Q: What is the target in this pair of sequences?

Target: MKTYEEFITESVKAPKGAFKVRAFTGDAEDFGSLKRNGYSFFNGLGKEIVTHAKRREIAYVVPGKKVDPSDIEDDFDNFGVLTNGKY

Starting binder: QVQLVESGGGLVQAGGSLRLSCAASGSTSSFPNNGWYRQAPGKQRELVATISKRGKINYADSVKGRFTISRDNAKNTVYLQMNSLKPEDTAVYYCRHIERYGDTANNYWGQGTQVTVSS

Predicted complex (target, then binder):
């Protein structure tokens, strides 16, 4: 369970343009491919996750400026990003 | 169950071409996501190309401009056209089929097909 401070920080520090990640089912190559295609991953405290070894901590994924918005759903499907369906 | 069979590998001289095929069989209602990966001896498996069910294509930088992924949905078959082959392309090539269900995914892999590029 998140502490009160983590809950408040998560609410305030959600990155602009972030998708809340329900699960990541990709492997290390899928993670690397998403990063090379301009996606960044963050945990629930807003700290960037840079290795696949910490994949269970992923709470958000953020498409960078180079990502075409029309590609996002296909990229998520390709590389194993499951979001809450309301985003 | 989905079964994947790769074919089209072989020995080819540098500068040559090969076309790999990956035929999917079994009980699947769609062909949602496919990819080609390769593994050389003593190296980690690496992504070569992917194609989503909606047609979004991705390539590894090392193969861009030389390799083309394509799909024939009527035949449940994914292809990898490999042109301008280099000795560095030598590897076992695997196709991958991913079906996603809720919070999980089923990954299916073929048996692999050997590609050997001689100098």
């Amino acid at each position: 369970m998140k502490t009160y401070e983590e809950f408040i920080t998560e609410s305030v520090k959600a990155p602009k343009g972030a998708f809340k990640v329900r699960a990541f089912t990709g492997d290390a190559e899928d993670f690397g491919s998403l990063k090379r295609n301009g996606y960044s991953f963050f945990n629930g405290l807003g700290k960037e996750i840079v290795t696949h070894a910490k994949r269970r901590e992923i709470a958000y994924v953020v498409p960078g400026k180079k990502v075409d918005p029309s590609d996002i759903e296909d990229d998520f499907d390709n590389f194993g990003v499951l979001t809450n369906g309301k985003y | 169950q989905v079964q994947l069979v790769e074919s089209g590998g072989g020995l080819v001289q540098a500068g040559g071409s090969l076309r790999l095929s990956c035929a999917a069989s079994g009980s699947t209602s769609s062909f949602p996501n496919n990819g080609w990966y390769r593994q050389a001896p003593g190296k980690q498996r690496e992504l070569v190309a992917t194609i989503s069910k909606r047609g979004k294509i991705n390539y590894a930088d090392s193969v861009k401009g030389r390799f083309t992924i394509s799909r024939d949905n009527a035949k449940n078959t994914v292809y990898l056209q490999m042109n301008s082959l280099k000795p560095e392309d030598t590897a076992v090539y695997y196709c991958r089929h991913i079906e996603r269900y809720g919070d999980t995914a089923n990954n299916y892999w073929g048996q692999g097909t050997q590609v050997t590029v001689s100098s």

A: It is an internal head protein, or possibly one domain of it. The binder is a 119-residue nanobody, numbered sequentially along its chain rather than by an antibody scheme. All structures and binding outcomes here are computer predictions, not measurements.

Q: What does the site look like?

A: It is largely helical and acidic. The target's helices supply E29, D30 and N37, along with D71, E73, D74, D77, N78 and F79. Strands add R22, V81 and L82. The starting binder has no reliable placement on the target.

Q: The first round changes the binder with S52D/R54K in CDR2 and R100Q in CDR3. What happens?

A: Computed binding goes down. Neither version settles into a dependable position, so contacts cannot say why. The start remains the best design so far.

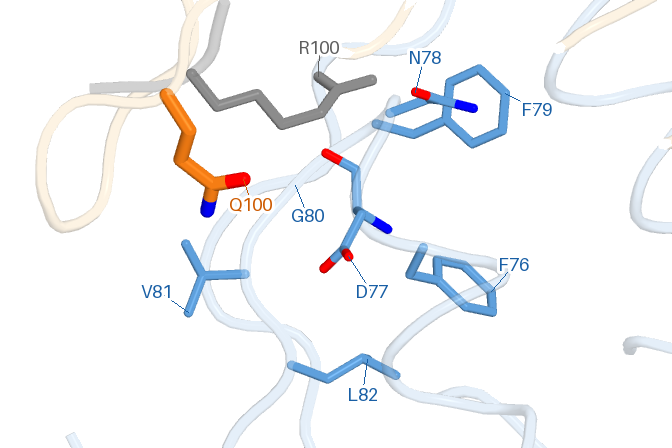
R100Q near target D77, N78 and L82, with the old side chain gray, the new one orange and target residues blue. Only one of the repeated predictions is pictured each time, with dashes for its possible hydrogen bonds; a bond that most other predictions lack is treated as absent in the text.

Q: What about S52K/R100S/A105T?

A: Predicted affinity is lower. The lysine replaces the charge lost from CDR3, but the binder still has no clear placement to interpret.

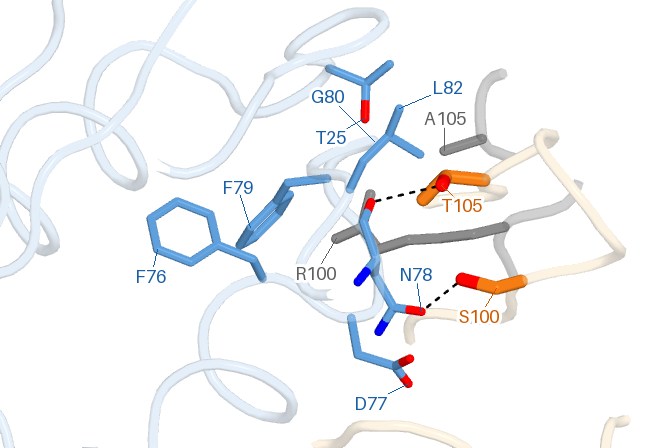
R100S and A105T with target T25, D77 and L82.

Q: And K56R/R100E?

A: It underperforms the start in silico. Reversing a positive charge could be unhelpful against an acidic site, though without a trustworthy complex that is a guess.

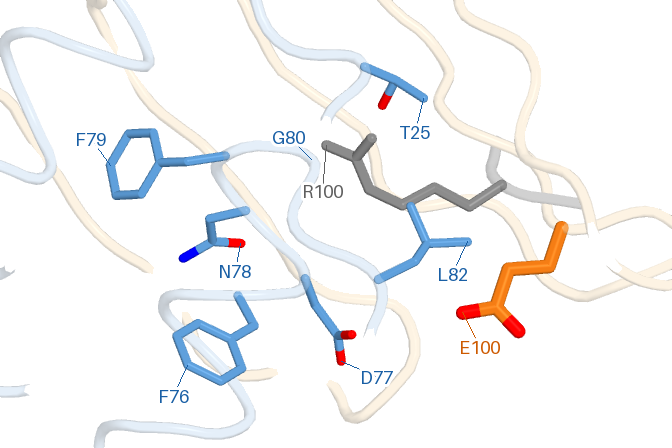
R100E with target D77, N78 and L82.

Q: How does S52K/R54V/D103Y fare?

A: It is less likely to bind, by the model. Two charged loop residues become hydrophobic and a serine becomes charged, but the placement remains too uncertain to explain the result.

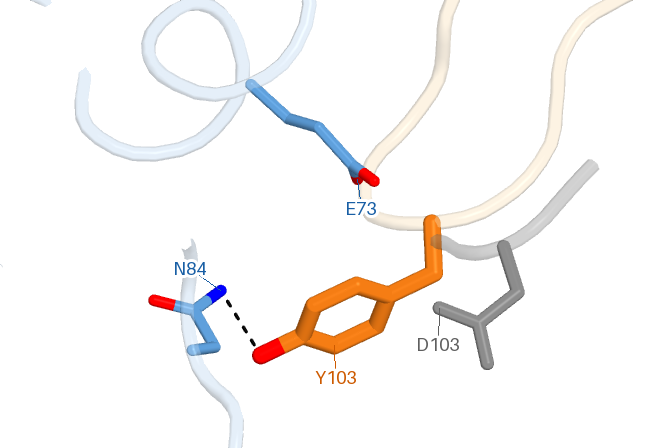
D103Y with target E73 and N84, the old binder laid onto the new pose.

Q: What does K53H/R96H do?

A: Computed binding falls. Histidine is mostly neutral, so the pair removes two positive charges, which may matter here. No reliable contacts support that idea, and the start stays in place.

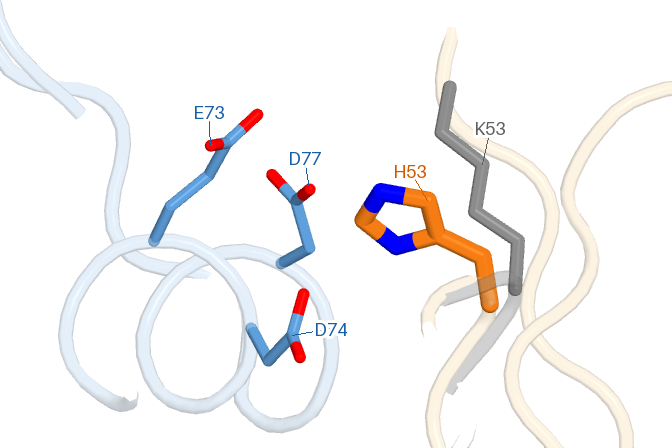
K53H with target E73, D74 and D77.

Q: What comes of N58L/T104Y/A105Y?

A: Predicted affinity is higher, and a well-defined complex appears. In CDR2, L58 rests against the target's N37 and F79. In CDR3, Y105 lies on the target's D77, G80 and L82, hydrogen bonding to D77 and the backbone of V81, while Y104 only grazes L82.

Leucine suits an aromatic neighbor, and tyrosine offers both a broad ring and a hydroxyl where alanine has just a methyl. L58 and Y105 look like the main contributors, although neither is tested alone. All three substitutions carry forward.

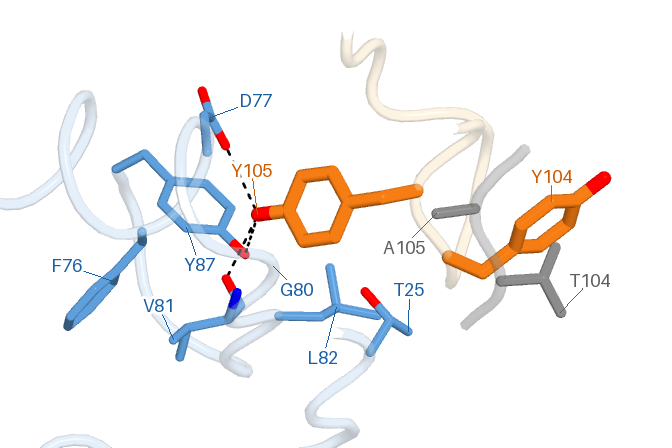
A105Y and T104Y with target D77, G80, V81 and L82.

Q: On that design, what does S52F/I98H give?

A: Computed binding drops sharply, and the defined placement is lost. The binder's S52 had hydrogen bonded to the target's D74, while I98 leaned on N78. Phenylalanine is bulky and cannot make that bond, and histidine changes the shape and polarity at 98. Either could be responsible.

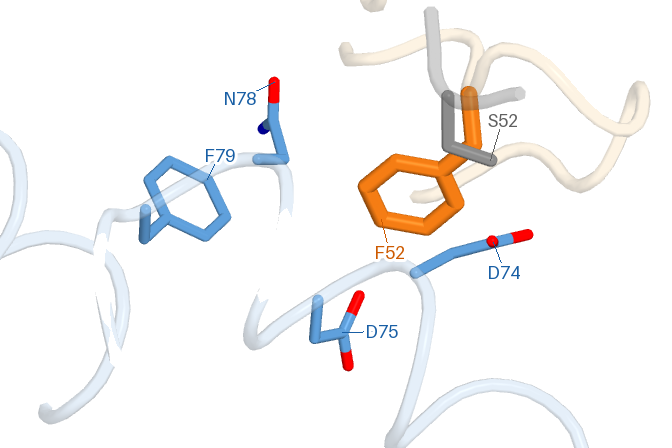
S52F with target D74, D75, N78 and F79.

Q: How about T28D/R54H?

A: It outperforms the best design so far in silico, and both substitutions stay. Position 28, in CDR1, has no lasting target contact either way. The binder's R54 had a salt bridge to the target's D74 and a hydrogen bond to the backbone of S70. H54 gives those up, but still sits against D74 and hydrogen bonds to it.

Elsewhere, the binder's K53 gains a salt bridge with E73, and R100 loses touch with the target's Y87. The shorter histidine may let CDR2 settle differently, but the trade does not clearly explain the gain.

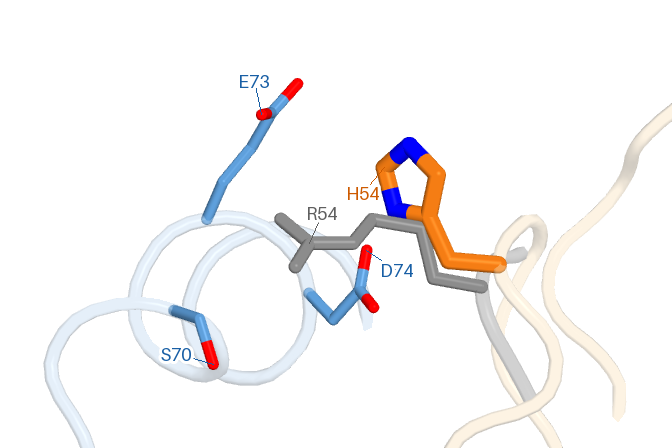
R54H with target S70, E73 and D74.

Q: What is the result of N33D/I98T?

A: Predicted affinity is much lower, with no dependable complex. The binder's N33, in CDR1, had hydrogen bonded to the target's N78 and the backbone of D74. Aspartate lacks that amide donor and brings negative charge toward an acidic helix. Threonine also offers N78 less surface than I98 did, so both may contribute.

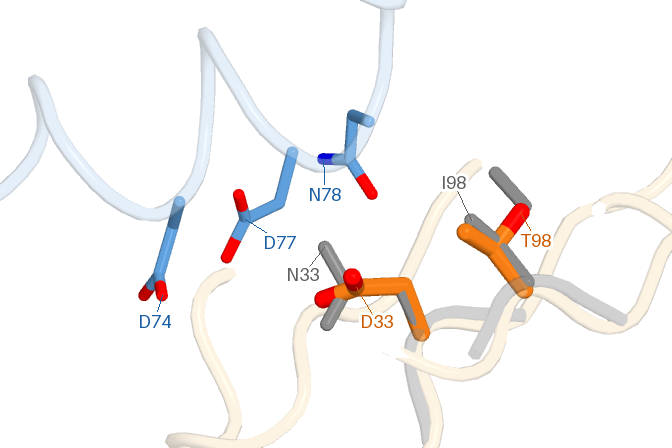
N33D and I98T with target D74, D77 and N78, the variant laid onto the earlier design's pose.

Q: And N33F/R96T?

A: This variant is far less likely to bind, by the model, and cannot be placed reliably. Phenylalanine cannot supply the side-chain hydrogen bonds of N33. Threonine, short and neutral, cannot replace the salt bridge from R96 in CDR3 to the target's D30. The two losses cannot be separated.

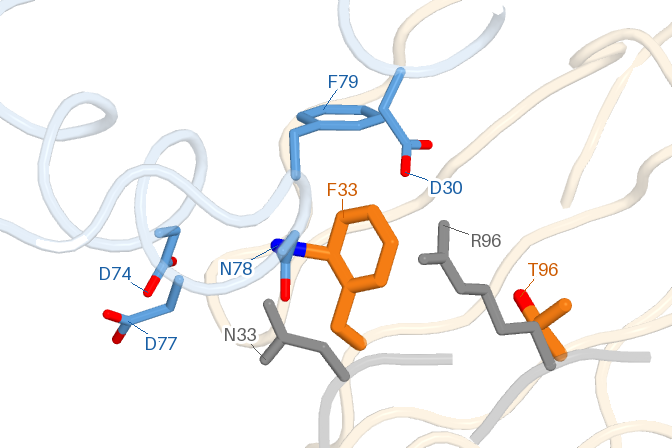
N33F and R96T with target D30, D74 and N78.

Q: Where does P32Y/Y101L lead?

A: Computed binding goes up, and the pair is kept. Neither position holds a consistent target contact before or after, so contacts do not explain it. Replacing proline might alter CDR1 beside the binder's N33.

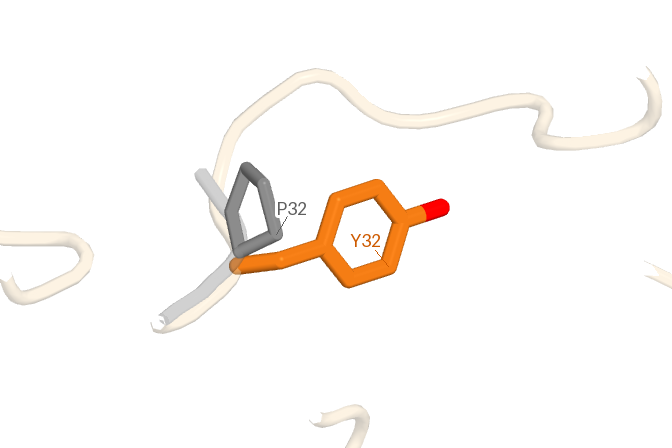
P32Y, with no target residue close enough to draw.

Q: What about F31N/G102P?

A: The model rates it more likely to bind, and both carry forward. Position 31 stays out of regular contact. The binder's G102 only brushed the target's R22 and L82, whereas P102 makes a backbone hydrogen bond to R22. Proline may hold CDR3 in a suitable shape, though F31N could share the credit.

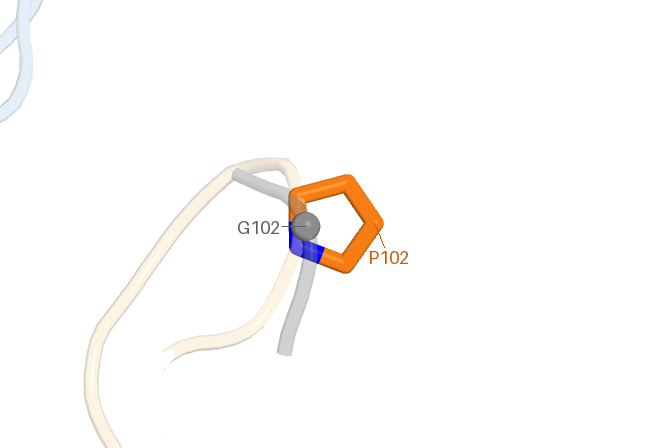
G102P, with no target residue close enough to draw.

Q: How does T50V/R96N do?

A: It underperforms badly in silico and loses its defined position. The binder's T50, in CDR2, had nestled against the target's N78 and F79 and hydrogen bonded to N78. Valine has a similar shape but no hydroxyl. Asparagine at 96 also forfeits the salt bridge to D30, so the hydroxyl's own value remains uncertain.

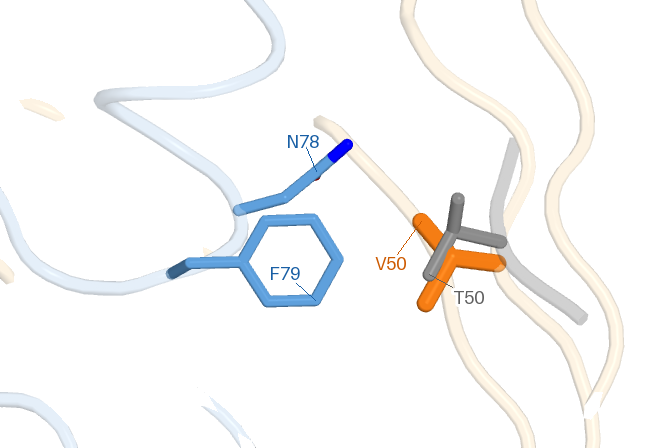
T50V with target N78 and F79.

Q: What happens with S52K/R100F?

A: Predicted affinity falls steeply, and the placement becomes unreliable. The binder's R100 had formed a salt bridge with the target's D77 and touched L82, despite lying near the positive R22. Phenylalanine removes that repulsion but also the bridge. Lysine could in principle pair with D74, yet it may be too long for the space S52 occupies.

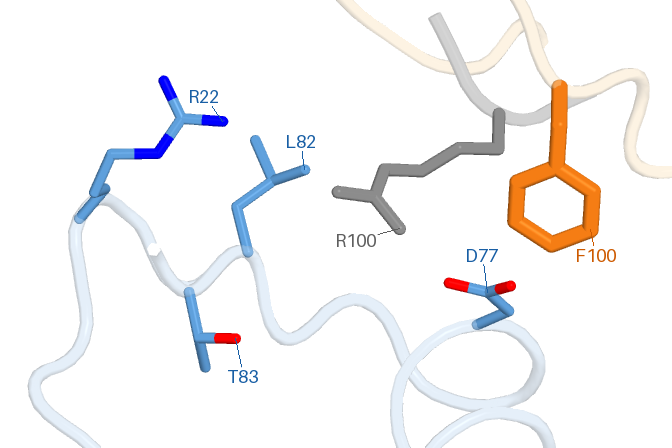
R100F with target R22, D77 and L82, the variant laid onto the earlier design's pose.

Q: And S29V/N34Q/I57T/N106E, spread over all three loops?

A: Computed binding rises, and all four are retained. None of these positions keeps a target contact, before or after. The salt bridge from the binder's K53 to E73, which comes and goes between designs, reappears, while H54 loses its packing against D74 and R100 against L82. Any benefit is probably indirect, and the contacts leave its source unclear.

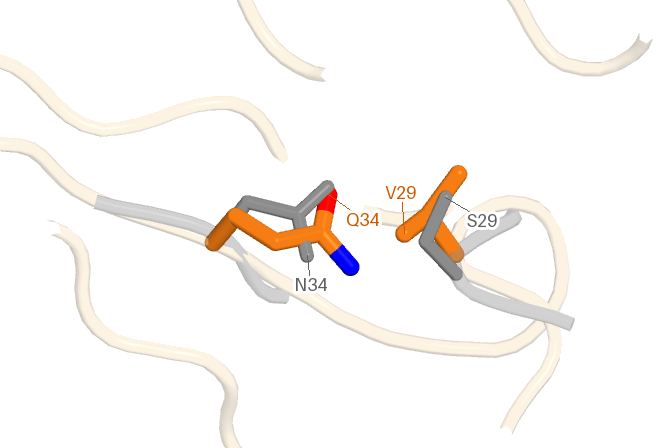
S29V and N34Q, with no target residue close enough to draw.

Q: What does P102R/Y105Q bring?

A: It is much less likely to bind, by the model, and no clear complex remains. The binder's Y105 had covered the target's D77, G80, V81 and L82, hydrogen bonding to D77 and the backbones of F76 and V81. Glutamine can hydrogen bond but lacks the ring. Arginine at 102 removes proline's rigidity and puts positive charge where the loop met the target's R22, which may add to the loss.

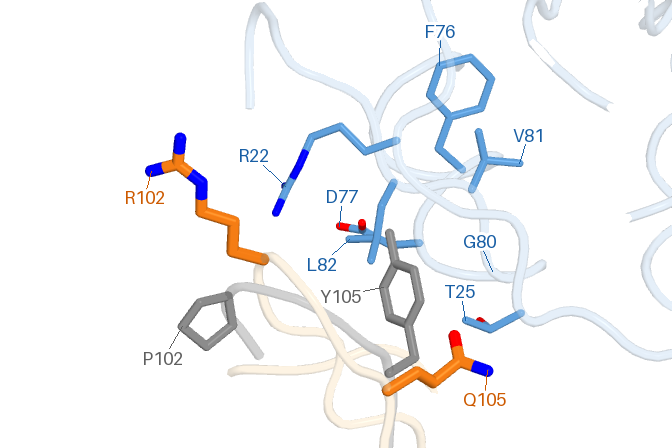
Y105Q and P102R with target R22, D77, V81 and L82, the variant laid onto the earlier design's pose.

Q: How does K53T/I98L compare?

A: Predicted affinity is far lower, although the binder still has a defined position. T53 loses the lysine's salt bridge to the target's E73. Where I98 sat firmly against N78, L98 only skims D77 through G80.

The binder's N33 and Y105 also lose hydrogen bonds to the backbones of D74 and F76, respectively. New contacts from N33 to D77, K56 to D74 and Y105 to T25 apparently do not compensate. Both the lost charge and leucine's different branching could matter.

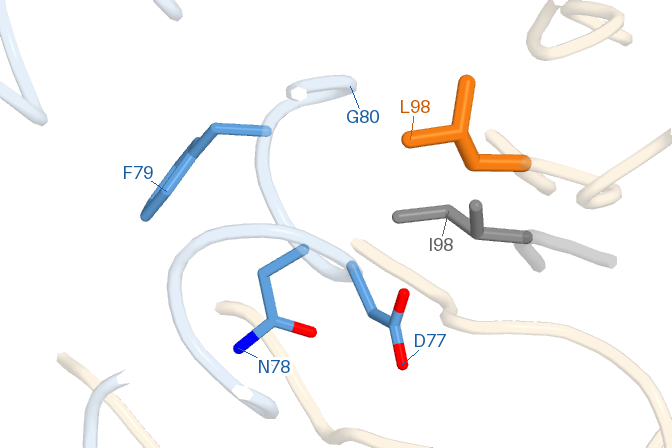
I98L with target D77, N78, F79 and G80.

Q: What about R96H/Y104I/Y105V?

A: Computed binding goes down a long way, leaving no trustworthy placement. Histidine is poorly suited to replace the binder's R96, which reached both D30 and the backbone of N78 on the target. Valine lacks the ring and hydroxyl of Y105. Y104 had only glancing contact with L82, so its replacement seems the least likely cause.

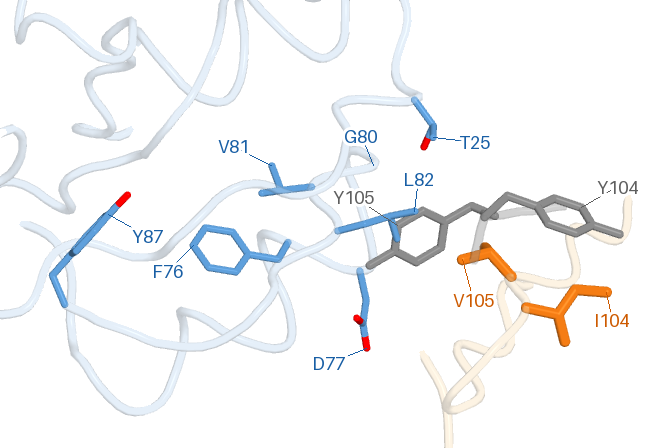
Y105V and Y104I with target D77, V81, L82 and Y87.

Q: Which design is best overall?

A: The one completed by S29V/N34Q/I57T/N106E, which also carries N58L/T104Y/A105Y, T28D/R54H, P32Y/Y101L and F31N/G102P. Its predicted affinity is far higher than the start's, and its interface is modelled with confidence.

Final binder: QVQLVESGGGLVQAGGSLRLSCAASGSDVSNYNQGWYRQAPGKQRELVATISKHGKTLYADSVKGRFTISRDNAKNTVYLQMNSLKPEDTAVYYCRHIERLPDYYENYWGQGTQVTVSS

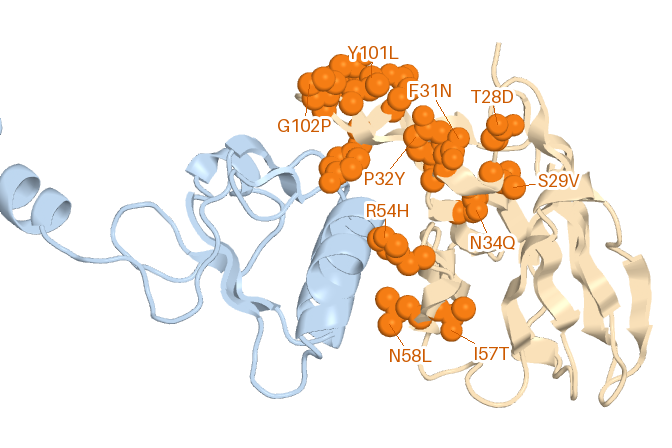
The whole final complex, with the target pale blue, the binder pale orange and side chains that differ from the start as orange spheres.

Q: What does this target want from a binder?

A: The predictions favor positive side chains facing its acids: binder K53 at E73, K56 at D71, R96 at D30 and R100 at D77. The target's positive R22 instead meets the binder's D103 and the backbone of P102. Around the target's D74 and N78, they favor compact hydrogen bonders, namely N33, T50, S52 and H54, with isoleucine at 98.

For packing, they favor tyrosine at 105 across the target's D77, G80, V81 and L82, and leucine at 58 against N37 and F79. The framework helps too, with binder Y37 and L47 against E29, and L47 also against F79.

They argue against bulk at 52, losing the amide at 33 or the ring at 105, reshaping 98, and removing the positive charge at 53, 96 or 100. Because every round combines substitutions, each of these preferences is an inference.